Researcher: The target is a DUF1573 domain-containing protein from Chitinophagaceae, and the binder is a 64-residue minibinder.

Target sequence: MMRSFLILISAATIFMSCGNNEQAAAPQQPAAVDSSKLTAVQWLDSTVNFGSINMGEKIEVKFRFKNTGSQPLMIQSVKAGCGCTAPDYTKEAIPPGGEGEVTGAFDSNKVSEGEVRKTISVVMNTKPYPDHILVFSGTVRKAQ

Starting binder: QIYLEIMAEFLDRFIREFDAESDRRARQGRGVQDSEFFNEFKRQFIQERGPEYERRYERRLAAQ

In silico complex, binder last:
């Protein structure tokens, strides 16, 4: 009996930005994924508050992680939700027990003053799911 | 592979729409930093956009 793709989307997608929920009922990835090459990640930073900055400032936010599995970890893609953020990441495979990072260069000229909440998506060879959402937030003060 | 491709497209759409909605709320003087905003947006996004991406997935399977 085949599960619909919609059930898989609603159960699995868009974790990790809003807390540590080990009991989320994520579906298994389709059987075509070779699980012998998958590893595990521990995000040391998954939500970052940059505090308060003045309009016109540019800052870097950093999200560190550790490969806690037994296979090399490879970041497959990193994308920002806003043109205000230029993402970057560790390009090399991270060995078991190793650390890597994802960064975002945030340009406050490209947003309105006030509260900020932005996202970065990361795809890795991790189980139970490859998708990860990173969040940064803070406040941009009025230009004088 | 098709599943992962469609999921990547869906996630790309989610982060772009979330960041845009966050900016809109901030311009309106609304708070954006609590988990309720993010979780409710996620719920609505799946409901509104999920069917389209399910159709994309099924179409690409059929084209194999």
């Amino acid at each position: 009996m085949m599960r619909s793709f919609l059930i898989l989307i609603s159960a699995a997608t868009i974790f990790m930005s809003c807390g540590n929920n080990e009991q989320a009922a994520a579906p298994q990835q389709p059987a075509a994924v070779d699980s012998s090459k998958l590893t595990a990640v521990q995000w040391l930073d998954s939500t970052v508050n940059f505090g308060s900055i003045n309009m016109g400032e540019k800052i870097e936010v950093k999200f560190r992680f550790k490969n806690t599995g037994s296979q090399p970890l490879m970041i497959q893609s990193v994308k920002a939700g806003c043109g205000c953020t230029a993402p970057d990441y560790t390009k090399e495979a991270i060995p078991p027990g190793g650390e890597g990072e994802v960064t975002g260069a945030f340009d406050s000229n490209k947003v309105s003053e006030g509260e900020v909440r932005k996202t970065i998506s990361v795809v890795m060879n991790t189980k139970p799911y490859p998708d990860h959402i990173l969040v940064f937030s803070g406040t941009v003060r009025k230009a004088q | 592979q098709i599943y992962l491709e469609i999921m990547a497209e869906f996630l790309d759409r989610f982060i772009r729409e979330f960041d845009a909605e966050s900016d809109r709320r901030a311009r309106q003087g609304r708070g954006v930093q609590d988990s309720e905003f993010f979780n409710e947006f996620k719920r609505q996004f799946i409901q509104e956009r999920g069917p389209e991406y399910e159709r994309r997935y099924e179409r690409r399977l059929a084209a194999q």

Where do they meet?

Modeller: The site covers target strands around K79, E115 to S121 and D131 to G138, plus the loop at G81 and C82. The starting binder presents two helices and their connecting loop, and also touches the target's N-terminal segment. Every structure and binding effect discussed here is computed, not measured.

Researcher: The first round is E54R, in helix 2, where the glutamate rests against target F5 and L6. Could it cost the binder some grip?

Modeller: No, the predicted grip stays about as before. The pose shifts: the arginine hydrogen-bonds to the backbone of target A24, while binder F10 and I46 leave target I9. The gains and losses may cancel, and the starting sequence remains the working design.

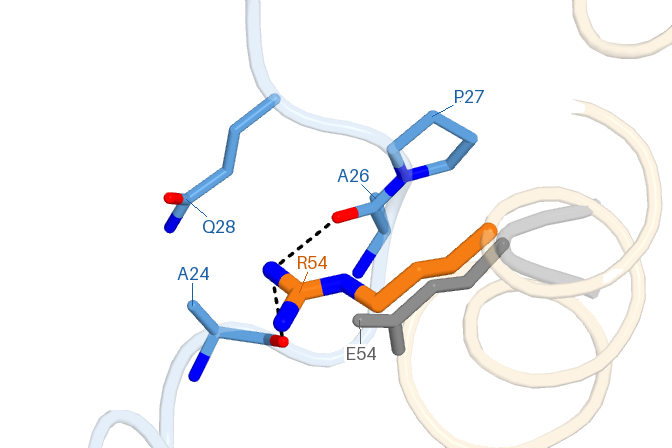
E54R near target A24, P27 and Q28, with the old binder laid onto the new pose, the old side chain gray, the new one orange and target residues blue. These views use one predicted model apiece and draw its polar contacts as dashes; the discussion ignores those that don't recur across predictions.

Researcher: Binder I46, in helix 2, lies against target I9 and S10. If the I46T variant were made, would it lose grip?

Modeller: No, its modelled grip is much the same, and the mutation is left out. Threonine keeps only target S10, suggesting that the hydrophobic contact with I9 contributes little.

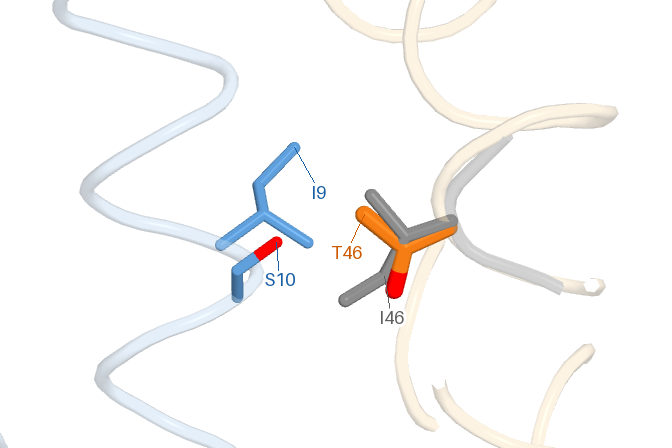
I46T beside target I9 and S10.

Researcher: D12E changes a helix 1 residue touching target K79, and G31S a loop residue grazing target E115. Would the binder bind better or worse after both?

Modeller: Better, by prediction, and both enter the working design. Binder E12 still touches target K79, S31 hydrogen-bonds to target E115, and Q33 gains a bond to the backbone of target V116. The added bonds may secure the loop, or glutamate's reach may suit the lysine, but neither mutation can be credited alone.

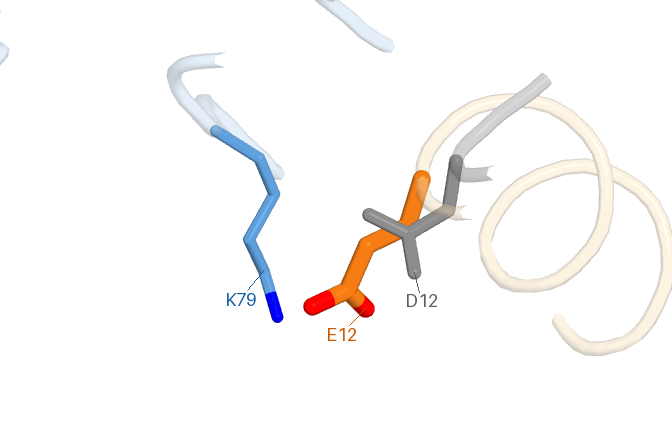
D12E beside target K79.

Researcher: Binder R27, in helix 1, only brushes target S112. What happens to affinity when R27M is introduced?

Modeller: Predicted affinity holds about steady, so arginine stays. Methionine is just as peripheral, which probably makes the charge unimportant. Binder Q33 loses its bond to target V116 at no evident cost.

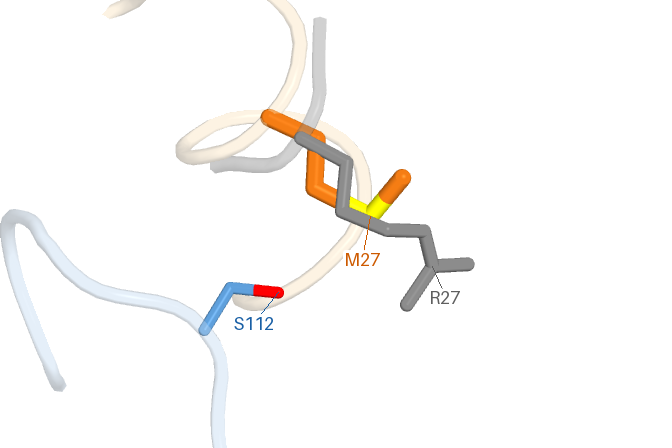
R27M beside target S112.

Researcher: In the binder's loop, the backbone of D34 hydrogen-bonds to target R117. How does D34E affect the thermodynamic favourability of binding?

Modeller: It goes down sharply in the prediction, so aspartate stays. The pose shifts, that bond disappears, and glutamate merely skims target V135. With the charge unchanged, the extra methylene may be disturbing the loop shape that presents the backbone.

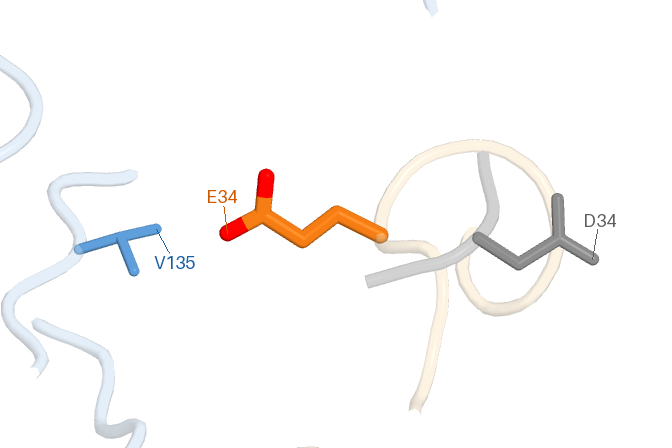
D34E near target V135, with the old binder laid onto the new pose.

Researcher: Binder I15, in helix 1, nestles among target K79, A80, G81, T119 and S121. What is the expected outcome of I15Q?

Modeller: Probably much diminished binding, and it is dropped. Glutamine hydrogen-bonds to target T119, S121 and the K79 backbone, but binder D19 loses a bond to target T119, and V32 one to target R117. The new bonds may not repay those losses and the cost of stripping water from an amide.

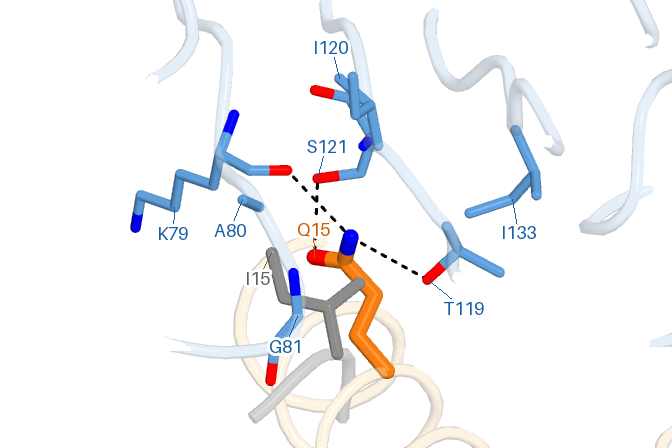
I15Q among target K79, G81, T119 and S121.

Researcher: Binder V32 lies against target E115 and R117, bonding to both through its backbone, while binder E54 now contacts target S4 and L6. Could V32R with E54F cost some grip?

Modeller: Yes, the predicted grip loosens greatly, and neither is kept. No reliable pose emerges to show why. An arginine beside target R117 might be repelled, but the two effects cannot be separated.

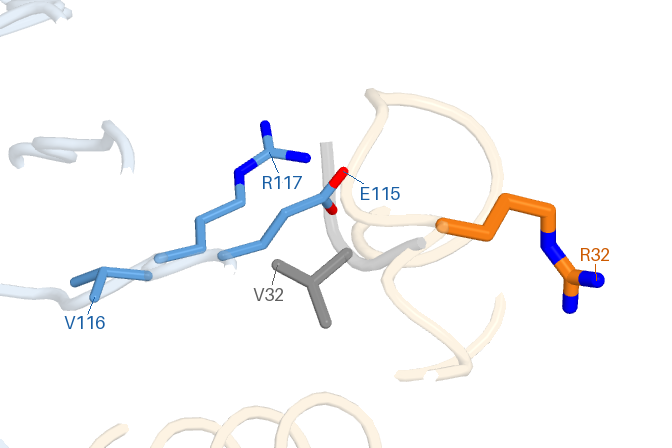
V32R near target E115, V116 and R117, with the variant laid onto the earlier design's pose.

Researcher: Binder D19, in helix 1, touches target G81, C82 and K118, and hydrogen-bonds to the C82 and T119 backbones and the T119 side chain. Would a D19E variant lose grip?

Modeller: Yes, its modelled grip would loosen severely, so it is rejected. Glutamate keeps those bonds and adds a salt bridge to target K118, but binder S22 loses its bond to the target R117 backbone. Fitting the longer side chain probably strains neighbouring contacts.

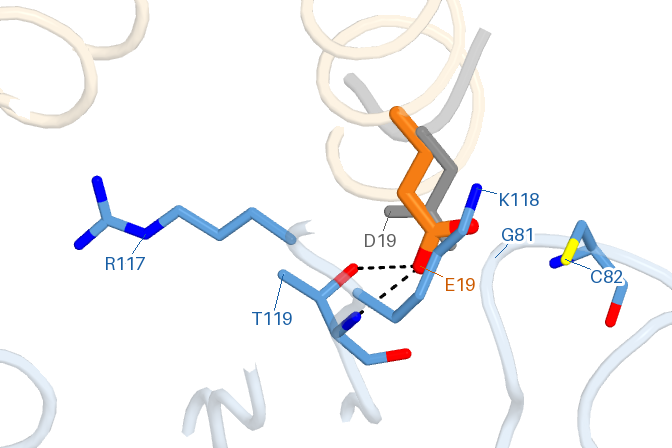
D19E among target G81, C82, K118 and T119.

Researcher: Binder A26, in helix 1, hardly reaches target E115. Would binding be better or worse after A26H?

Modeller: Worse, the prediction suggests, so alanine stays. Histidine bonds to the backbone of target E113 and leans on G114, and binder K42 meets target T13. These added contacts do not explain the decline.

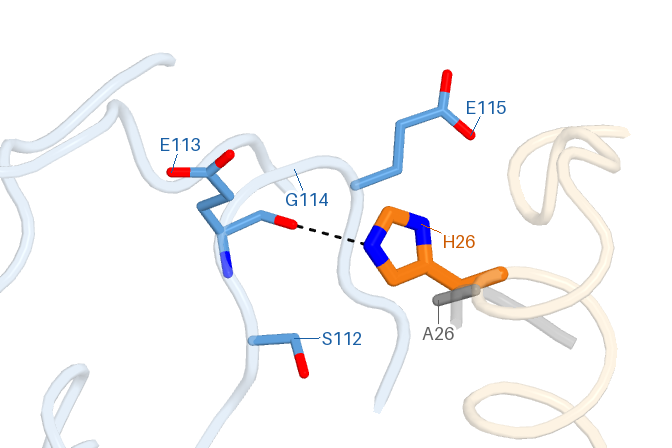
A26H beside target E113, G114 and E115.

Researcher: Back to binder I15, between target K79 to G81 and the strand carrying T119 and S121. What happens to affinity with I15L?

Modeller: Computed affinity falls steeply, and leucine is set aside. It keeps target G81 and S121 and reaches I133, but loses K79, A80 and T119. Leucine has the same size but branches farther from the backbone, so shape seems to matter beyond hydrophobicity.

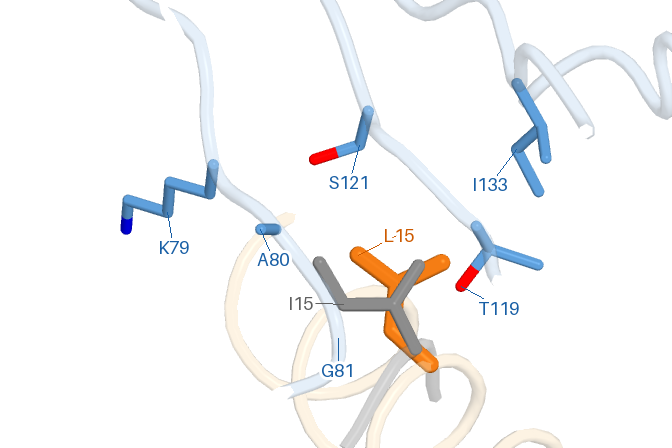
I15L among target K79, G81, T119, S121 and I133.

Researcher: Next, I6A trims a helix 1 residue touching target F5, alongside I15Q at the contact with target G81, T119 and S121. How is the favourability of binding affected?

Modeller: It is predicted to go far down, with no trustworthy pose, and the pair is discarded. I15Q was already damaging alone, so the part played by I6A is unknown.

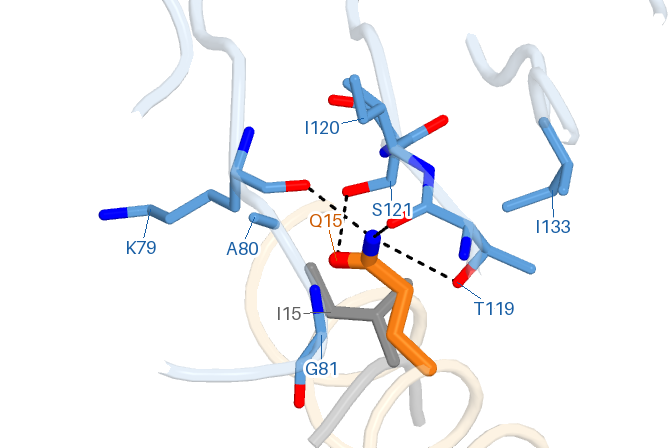
I15Q with target K79, G81, T119 and S121.

Researcher: Binder F18, in helix 1, rests on target R117 and T119. What is the expected outcome of F18Y?

Modeller: Probably diminished binding, so phenylalanine stays. Tyrosine keeps both contacts and hydrogen-bonds to target R117, but binder V32 loses its backbone bond to that arginine, and binder D19 lets go of target C82. The hydroxyl may compete with a more useful network.

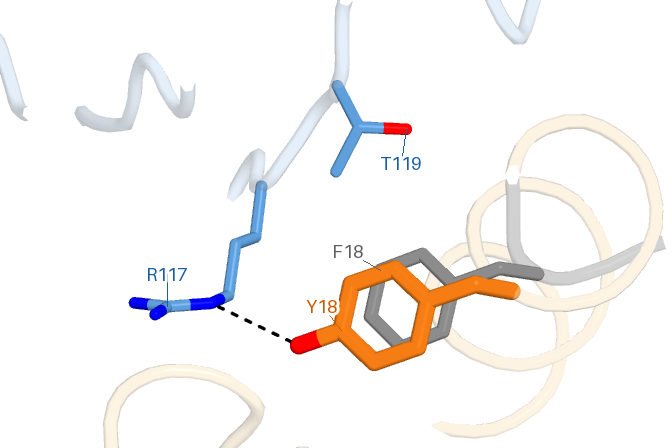
F18Y against target R117 and T119.

Researcher: Could D19Y, replacing the aspartate bonded to target C82 and T119, cost the binder some grip?

Modeller: Yes, the predicted grip loosens drastically, and the mutation is not kept. There is no dependable pose, but a bulky ring is unlikely to replace a carboxylate's bonds. Together with D19E, this suggests that the position needs a short acceptor.

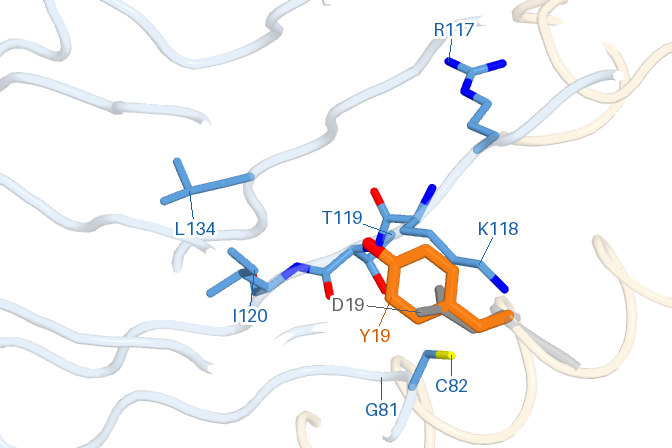
D19Y near target C82, K118 and T119, with the variant laid onto the earlier design's pose.

Researcher: Binder R16, in helix 1, just skims target G81. If the R16K variant were made, would it lose grip?

Modeller: No, its computed grip stays about the same, and arginine remains. Lysine sits more closely against target G81, but exchanging positive side chains at this marginal contact apparently matters little.

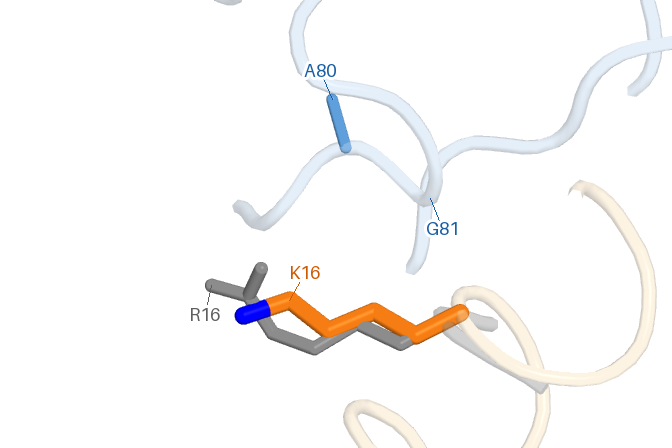
R16K beside target A80 and G81.

Researcher: In the binder's loop, S31 bonds to target E115, and the D34 backbone to target R117. Would binding be better or worse after S31F with D34I?

Modeller: Far worse, by prediction, and neither is adopted. No convincing pose is found. Losing the serine hydroxyl or reshaping the loop with hydrophobic side chains could be responsible, but the blame cannot be divided.

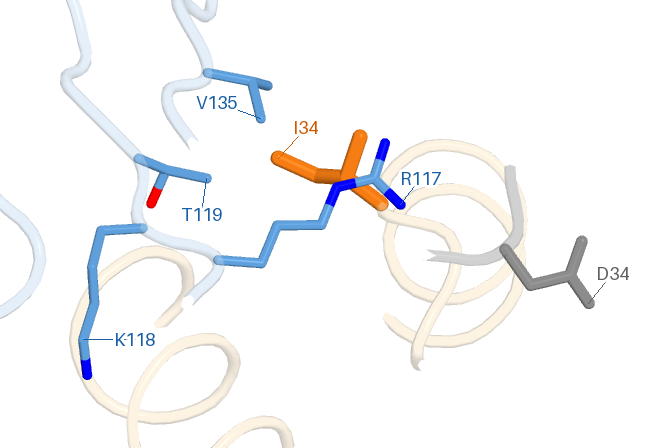
D34I near target R117, T119 and V135, with the variant laid onto the earlier design's pose.

Researcher: Binder R16 grazes target G81, while V32 holds target E115 and R117. What happens to affinity when R16A and V32A are introduced together?

Modeller: Predicted affinity falls a long way, so both are dropped. Binder A16 still grazes target G81, but A32 loses both backbone bonds and scarcely reaches target R117, which binder S22 also releases. Valine's bulk may help seat the loop, although this pair does not isolate it.

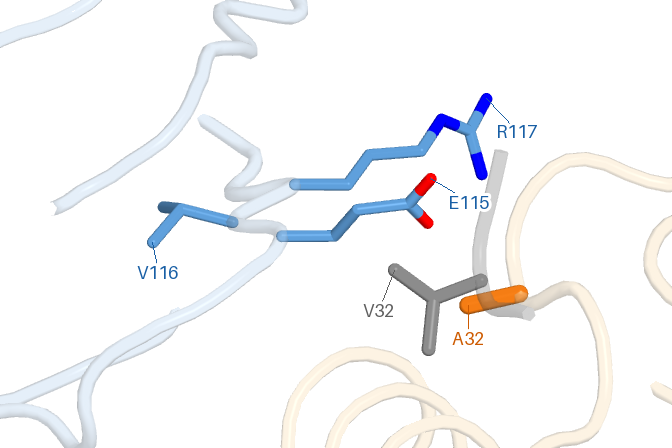
V32A beside target E115, V116 and R117.

Researcher: Binder E54 hydrogen-bonds to target S4 and touches L6. How does E54Q affect the favourability of binding?

Modeller: It goes up in the prediction, and E54Q joins the working design. The pose shifts, and glutamine bonds to the backbone of target Q28. Binder Y3 leaves target F5, touches Q28 and Q29, and bonds to the P27 backbone. A neutral amide, which can donate a hydrogen bond, may suit this stretch. Removing the negative charge seems insufficient, since arginine brought no gain.

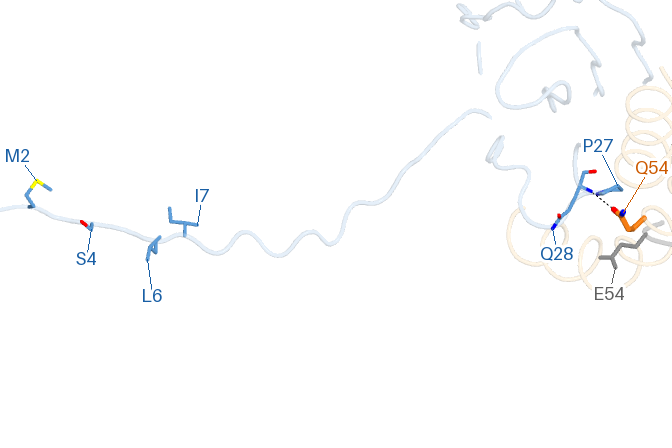
E54Q with target S4, L6, P27 and Q28.

Researcher: Binder S35, at the start of helix 2, lightly touches target R117. What is the expected outcome of S35D?

Modeller: Probably unchanged binding, so serine stays. Aspartate forms a salt bridge with target R117, but the attraction may only offset the cost of shedding water.

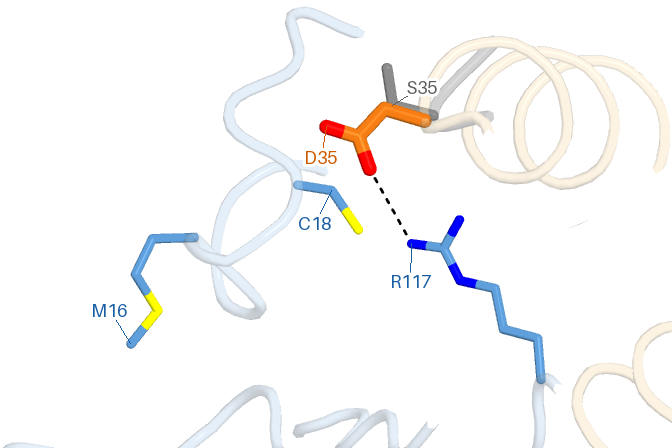
S35D with target M16, C18 and R117.

Researcher: Could I15V, shortening the isoleucine against target K79, A80, G81, T119 and S121, cost some grip?

Modeller: No, the predicted grip tightens, and valine enters the working design. It gives up target K79 and A80, keeps G81, T119 and S121, and adds I120. Unlike leucine and glutamine, valine shares isoleucine's branch at the beta carbon, and its smaller size may let the helix settle better against the strand.

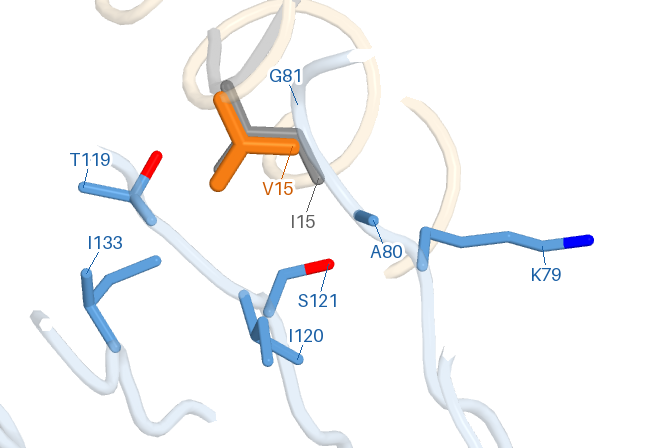
I15V among target G81, T119, I120 and S121.

Researcher: Which design is best overall?

Modeller: The one carrying D12E, I15V, G31S and E54Q. It is predicted to bind far better than the start, with a confidently modelled interface.

Its sequence: QIYLEIMAEFLERFVREFDAESDRRARQGRSVQDSEFFNEFKRQFIQERGPEYQRRYERRLAAQ

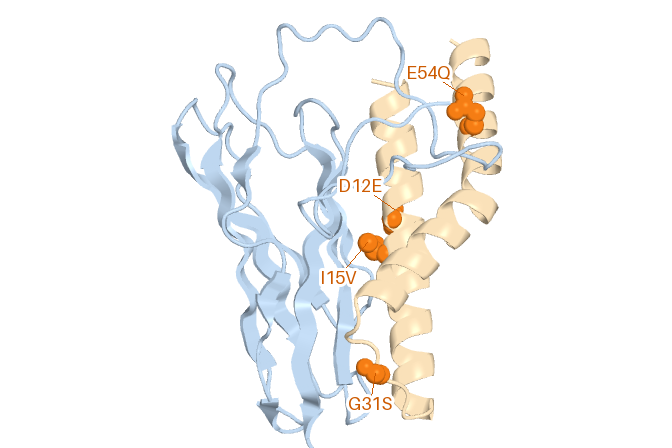
The whole final complex, with the target pale blue, the binder pale orange and side chains that differ from the start as orange spheres.

Researcher: What does this target want from a binder?

Modeller: The predictions favor a close fit along target E115 to S121 and the neighbouring G81 and C82. On binder helix 1, that means a small, beta-branched hydrophobic residue at 15, phenylalanine at 18 against target R117 and T119, and aspartate at 19 to accept backbone hydrogen bonds.

In the binder's loop, they favor keeping V32 and D34, whose backbones bond to target R117. Binder S31 and E12 are supported as a pair. At binder position 54 they favor glutamine, which works with Y3 along target P27 to Q29. Binder positions 16, 27, 35 and 46 each tolerate a substitution without benefiting.

They disfavor leucine or glutamine at 15, tyrosine at 18, histidine at 26, and longer or bulkier replacements for the aspartates at 19 and 34. Several of these add a hydrogen bond or salt bridge and still weaken predicted binding, so a new contact has to be weighed against the fit it disturbs.